Designing a minibinder against a Paenibacillus stalk domain-containing protein

Our target is a stalk domain-containing protein from Paenibacillus, possibly just one domain of it: MYNDKSLIYTHQPAFLGVNDLLYCPVKDLATALGAGISLKERQVVLSLKNKQTTVDLDSKDVLIQDGVVYVPVKAIVLKLGF

We start from this binder: QTKIEKIIDKIEKKLKAMLKMIAKEARKKKKKKKKKKKKASPKSFSDFLKILVVTLINALIQFLRKQLEEE

In silico complex, binder last:
Amino acid sequence: MYNDKSLIYTHQPAFLGVNDLLYCPVKDLATALGAGISLKERQVVLSLKNKQTTVDLDSKDVLIQDGVVYVPVKAIVLKLGF
Amino acid sequence: QTKIEKIIDKIEKKLKAMLKMIAKEARKKKKKKKKKKKKASPKSFSDFLKILVVTLINALIQFLRKQLEEE
Repeated sequence: MYNDKSLIYTHQPAFLGVNDLLYCPVKDLATALGAGISLKERQVVLSLKNKQTTVDLDSKDVLIQDGVVYVPVKAIVLKLGF
Repeated sequence: QTKIEKIIDKIEKKLKAMLKMIAKEARKKKKKKKKKKKKASPKSFSDFLKILVVTLINALIQFLRKQLEEE
């Protein structure tokens, strides 16, 4: 239980991007909110209750590092109807 | 506009301000010379910032999950 924090953060967690936006791995964000997540072609689809949004992997607002997809938390949260 | 957007904006603004403060303190320490040679600082202020960001986003997520429970 002690000093096992590295297992929780095997990749870079949330961070503030140079555009002053808060970024978070999209999978971690979906899991934390209980949102469904799926991938089709170049889009990540998030669904929560009766709301759905898509994130285009080729969008300039998406960051991909070592296979981890980071998205702006504000945009995703608002699009999911919060 | 919305309550949630305002909360997220405040978090982003606070993180930006803390980034500036951490960078400013790093410059001060270089100029002050190392009179206290006790290098107790282990990793770096970037590791501290990562912990802070995780703490704030976890608090945000708990707030959002409570909103879902009220619906």

Every structure and effect on binding here is a prediction, presumably a reasonable guess, and none has been measured.

We begin with Glu12→Asp + Leu15→Asn + Glu71→Arg. The binder's Glu12 lies against target Leu16, Leu21 and Leu22, hydrogen-bonds to the Leu22 backbone and forms a salt bridge with Lys74. Leu15 grazes target Leu16 and Leu22, and Glu71 grazes Lys49. The variant looks like a far worse binder than the start, with no reliable predicted placement. Aspartate may be too short for glutamate's partners, but we cannot separate the three substitutions.

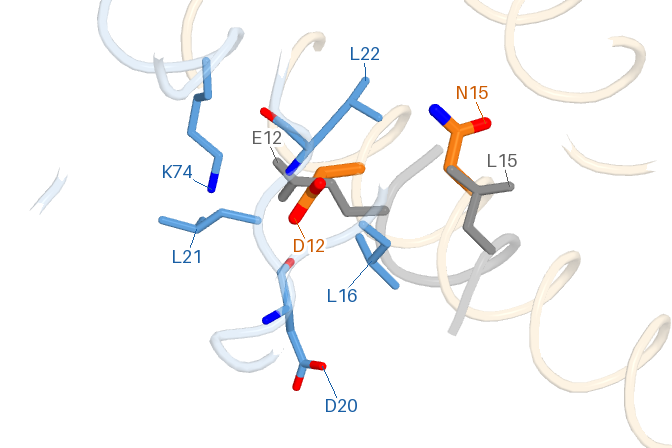
Glu12→Asp + Leu15→Asn laid onto the earlier pose, with old side chains gray, new ones orange, and target Leu16, Asp20, Leu21, Leu22 and Lys74 blue. These views use one predicted model apiece and draw its polar contacts as dashes; the description keeps to bonds found in a majority of the models.

Next, Glu12→Lys alone changes that same first-helix partner of target Leu22 and Lys74. We drop it, as it is predicted to bind far worse. No convincing complex emerges, plausibly because lysine faces a like charge and cannot accept a backbone hydrogen bond.

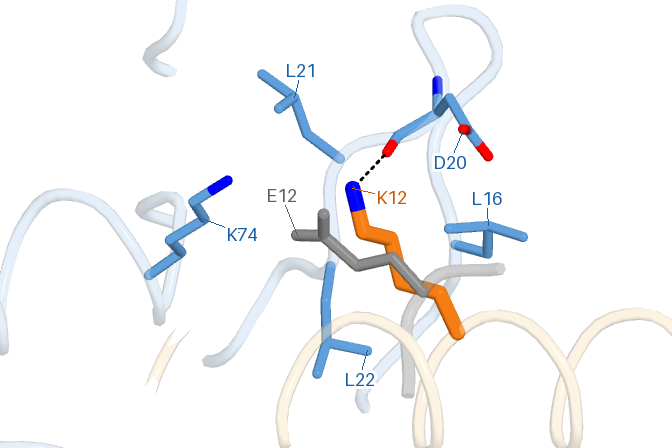
Glu12→Lys beside target Leu16, Leu21, Leu22 and Lys74.

On the second helix, Leu64→Tyr replaces a residue nestled against target Leu33, Val77 and Phe82. Predicted binding is far lower. The binder's position becomes uncertain, suggesting that this hydrophobic patch cannot accommodate a bulky ring with a polar tip.

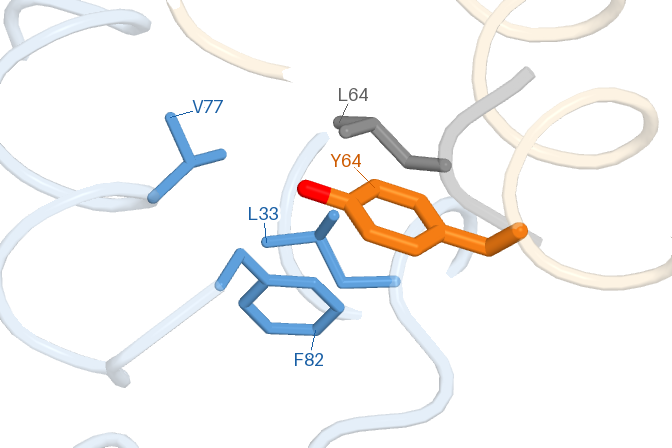
Leu64→Tyr with target Leu33, Val77 and Phe82.

Ile57→Leu, on the same helix, alters a contact with target Ala14, Leu22 and Cys24. In the prediction this looks like a better binder, and we carry it forward. Leu57 meets target Leu7, Cys24 and Val73, while binder Asn58 gains a hydrogen bond to the Leu7 backbone and Arg65 reaches target Lys5. Moving the side chain's branch outward probably improves the fit while keeping it hydrophobic.

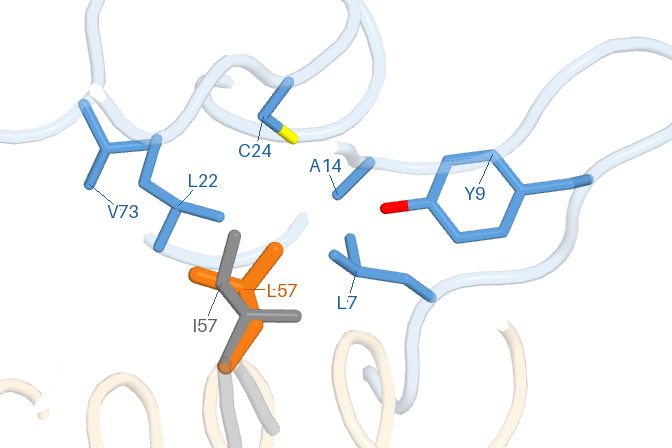
Ile57→Leu among target Leu7, Ala14, Leu22, Cys24 and Val73.

Now take Gln1→Ser, at a loose end with no steady target contact. The prediction is no gain, no loss, so Gln1 stays. Serine makes a backbone-to-backbone hydrogen bond with target Phe82, and binder Ile4 picks up target Leu78, but Arg65 leaves target Lys5. These shifts may be too peripheral to matter.

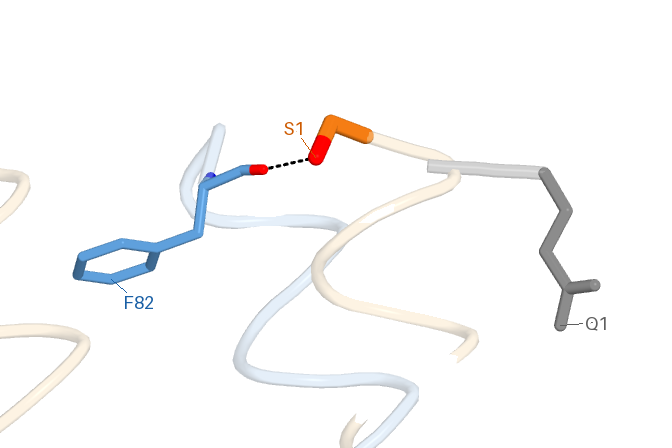
Gln1→Ser near target Phe82, with the old binder laid onto the new pose.

Lys16→Leu replaces the first helix's salt bridge partner for target Asp20. Computed binding holds steady, and we retain lysine. The leucine touches target Leu16 and Asp20, while binder Leu19 and Asn58 lose their contacts. New hydrophobic packing may roughly repay the losses.

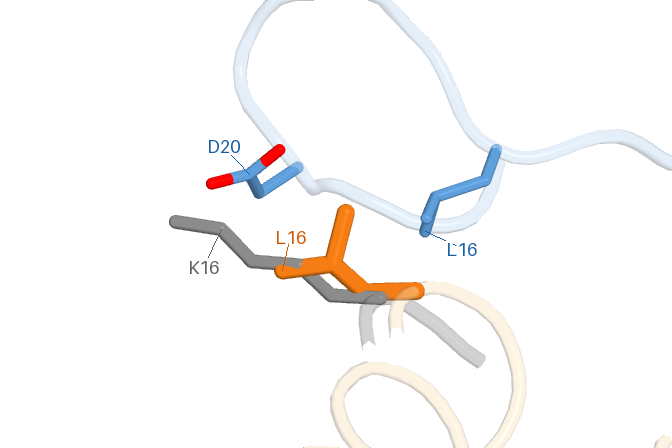
Lys16→Leu facing target Leu16 and Asp20.

Val53→Thr changes a second-helix residue resting on target Ala14. The modelled variant looks like a better binder than the best design so far, so Thr53 joins Leu57. It touches target Phe15 as well as Ala14, although binder Asn58 loses its hydrogen bond. Threonine has much the shape of valine, and its hydroxyl may suit a partly exposed spot.

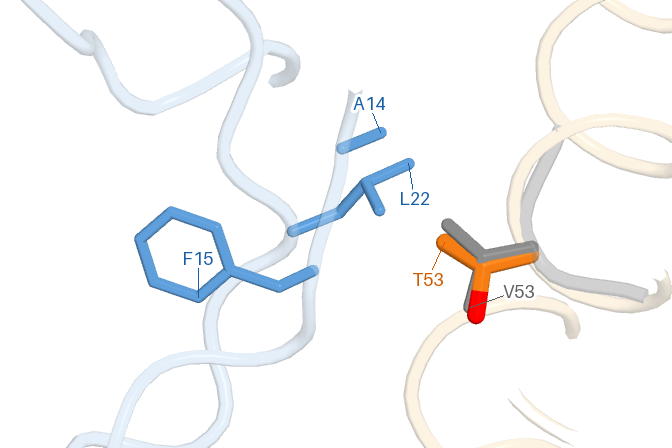
Val53→Thr with target Ala14, Phe15 and Leu22.

Back on the first helix, Leu15→Thr changes a residue that now leans on target Leu16. This one goes, with far worse binding expected. Threonine still touches Leu16, binder Lys16 joins it there, and Glu71 gains a salt bridge with target Lys49, so the contacts do not explain the result. Threonine's weaker preference for helices may contribute.

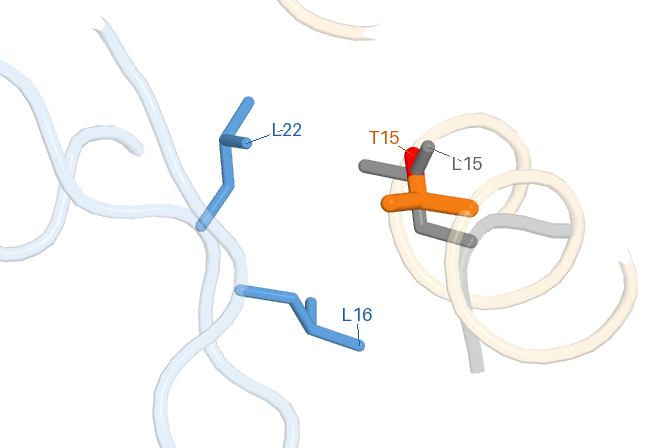
Leu15→Thr beside target Leu16 and Leu22.

The next step, Gln62→Lys, involves a second-helix position with no lasting target contact. Predicted binding is about the same, and Gln62 remains. Lysine finds no partner either, which probably explains the indifference, though binder Leu19 slips off target Leu16.

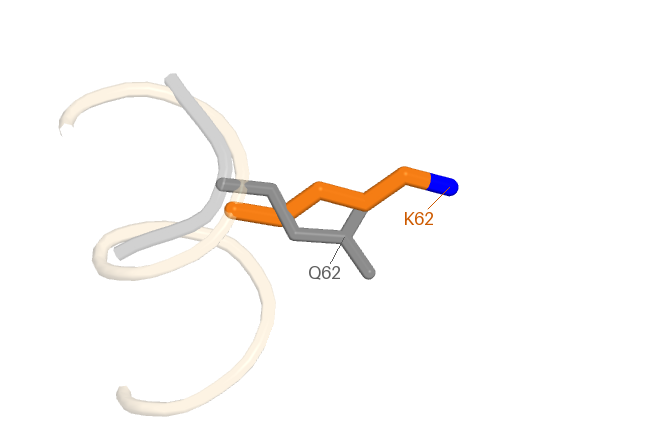
Gln62→Lys, with no target residue close enough to draw.

Consider Glu12→Ile + Ile51→Ser + Val54→Gln. Glu12 holds its polar links to target Leu22 and Lys74, Ile51 has no steady partner, and Val54 touches target Pro13. The computed variant looks like a far worse binder. Ile12 still meets Leu22 and Lys74 but makes neither polar link, Gln54 moves to target Tyr9, and, among other shifts, binder Ile8 loses target Lys74 and Val77. Losing glutamate is a likely cause, though it is not isolated here.

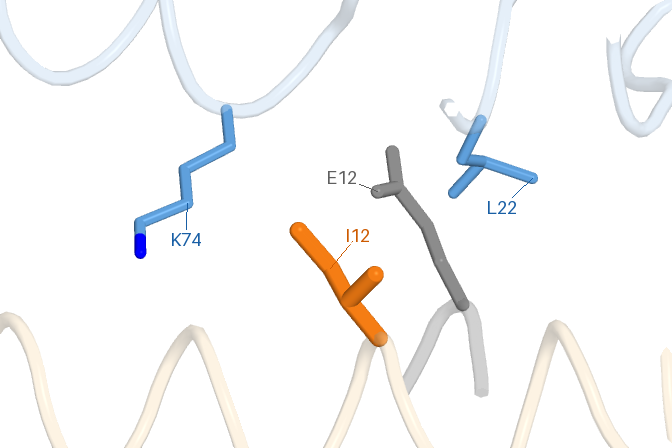
Glu12→Ile near target Leu22 and Lys74, with the old binder laid onto the new pose.

Glu12→Ser + Leu19→Pro + Ile61→His changes that glutamate along with Leu19, which touches target Leu16, and Ile61, which covers target Ala32 and Leu33. We discard it, since it is predicted to bind far worse. No dependable pose is found. Serine's short reach, proline's disruption of a helix and histidine's polarity could each contribute.

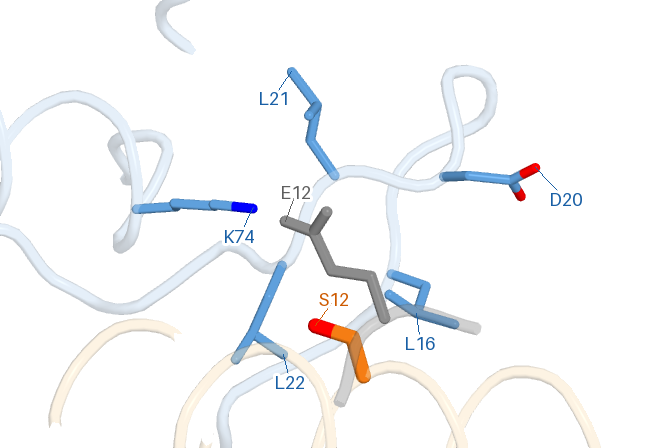
Glu12→Ser with target Leu16, Leu21, Leu22 and Lys74.

Gln1→Ser returns, now alongside Thr53, with the glutamine still lacking a steady partner. Modelled binding is level, so we leave it aside. Ser1 hydrogen-bonds to the backbone of target Phe82, but bonding at an exposed chain end may offer little over bonding to water.

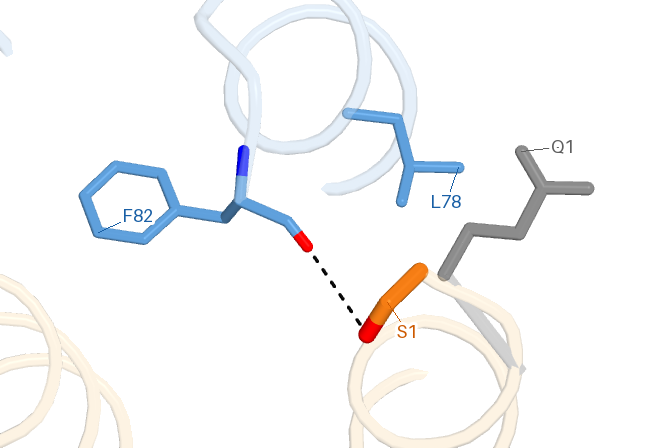
Gln1→Ser beside target Leu78 and Phe82.

In Glu5→Gln + Leu19→Lys + Leu68→Phe, the old residues touch target Leu78, Leu16, and the pair Leu48 and Phe82, respectively. The prediction looks far worse than for the best design so far. Gln5 keeps Leu78, Lys19 only brushes Leu16, and Phe68 adds target Lys49. Weaker hydrophobic cover at position 19 or crowding at 68 might be responsible, but these modest contact changes do not settle it.

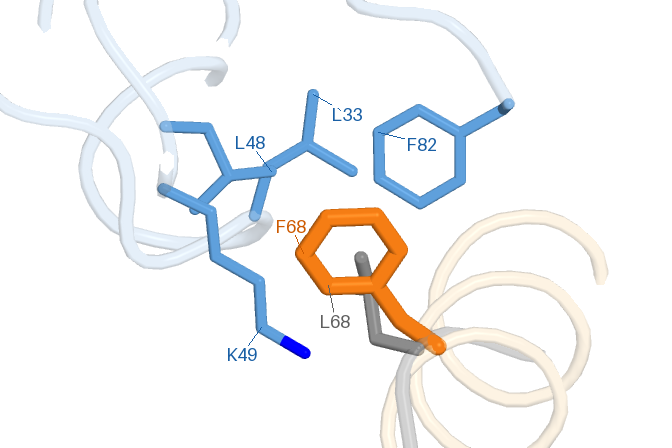
Leu68→Phe among target Leu33, Leu48, Lys49 and Phe82.

Ile8→Gln replaces a first-helix side chain lying against target Lys74 and Val77. It is one to drop, with far weaker binding predicted. The binder cannot be placed with confidence, probably because a polar amide is a poor match for valine and the hydrocarbon stem of lysine.

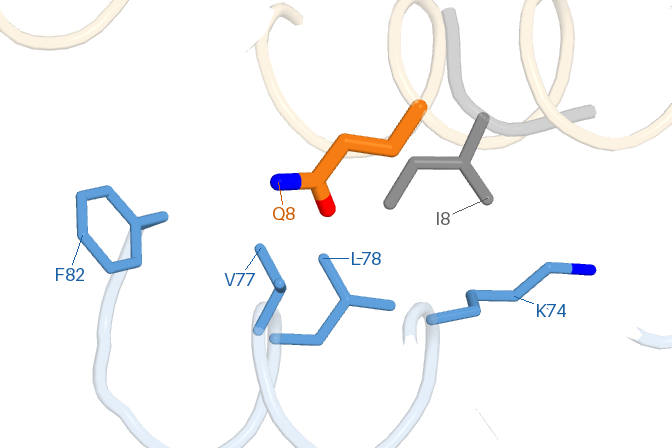
Ile8→Gln laid onto the earlier pose, with target Lys74, Val77, Leu78 and Phe82.

Now comes Asp9→Asn + Leu64→Ile + Arg65→Met. Asp9 forms a salt bridge with target Lys74, Leu64 sits against target Leu33, Val77 and Phe82, and Arg65 hydrogen-bonds to the backbone of target Ala32. Expected binding is far lower, and no clear pose appears. Losing either polar link or reshaping position 64 could account for it.

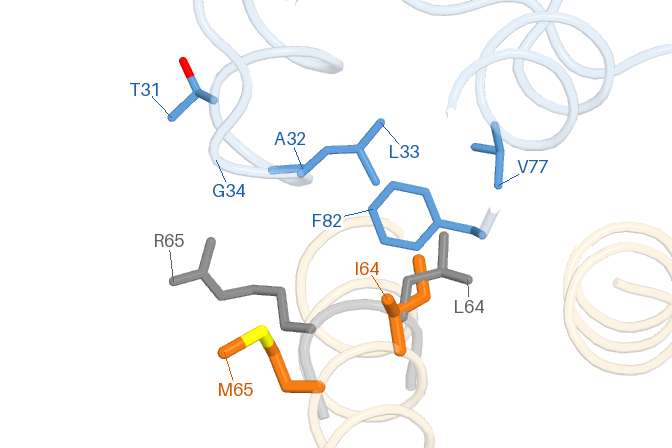
Leu64→Ile + Arg65→Met near target Ala32, Leu33, Val77 and Phe82.

Glu12→Tyr puts an aromatic ring where glutamate links target Leu22 and Lys74. The modelled variant looks like a far worse binder and has no trustworthy placement. Every replacement tried here fits the idea that the site needs both glutamate's charge and its reach.

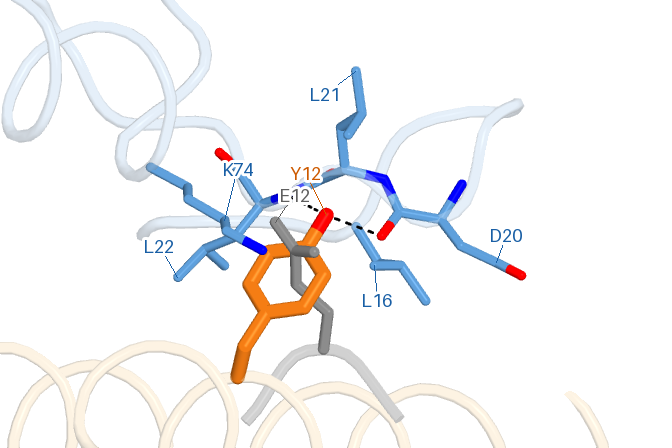
Glu12→Tyr beside target Leu16, Leu21, Leu22 and Lys74.

Gln1→Ser + Ser46→Arg + Glu71→Gln changes both chain ends and a second-helix position, none in steady contact with the target. This is a keeper, predicted to bind better. Ser1 makes its backbone hydrogen bond with target Phe82, Arg46 has no steady partner, and Gln71 skims target Lys49. Serine alone made no clear difference, so the other substitutions or the combination presumably matter, though the contacts do not show how.

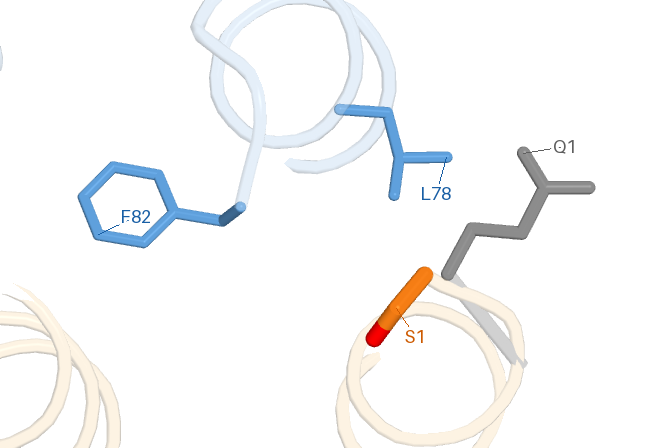
Gln1→Ser with target Leu78 and Phe82.

That gives us the best design overall, carrying Gln1→Ser + Ser46→Arg + Val53→Thr + Ile57→Leu + Glu71→Gln. It has a confidently modelled interface and is predicted to bind far better than the start: STKIEKIIDKIEKKLKAMLKMIAKEARKKKKKKKKKKKKASPKSFRDFLKILTVTLLNALIQFLRKQLEEQ

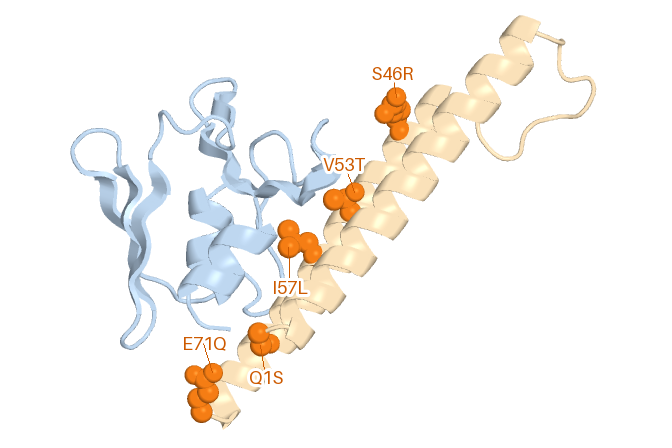
The whole final complex, with the target pale blue, the binder pale orange and the substituted side chains as orange spheres.

So what does this target want? On the binder's first helix, the predictions favor glutamate at position 12, reaching the target's Leu22 backbone and Lys74, with hydrophobic Ile8 and Leu15 on either side. Asp9 and Leu19 also contact the target, but neither was changed alone. On the second helix, they favor threonine at 53 by target Ala14, leucine at 57 against Cys24 and Val73, and leucine at 64 against Leu33, Val77 and Phe82. Binder Ile61, Arg65 and Leu68 complete that face, though their separate contributions are untested.

Positions 1, 16 and 62 tolerate the substitutions tried. What the predictions advise against is replacing Glu12, putting polar side chains at 8 or 15, and setting a bulky ring at 64.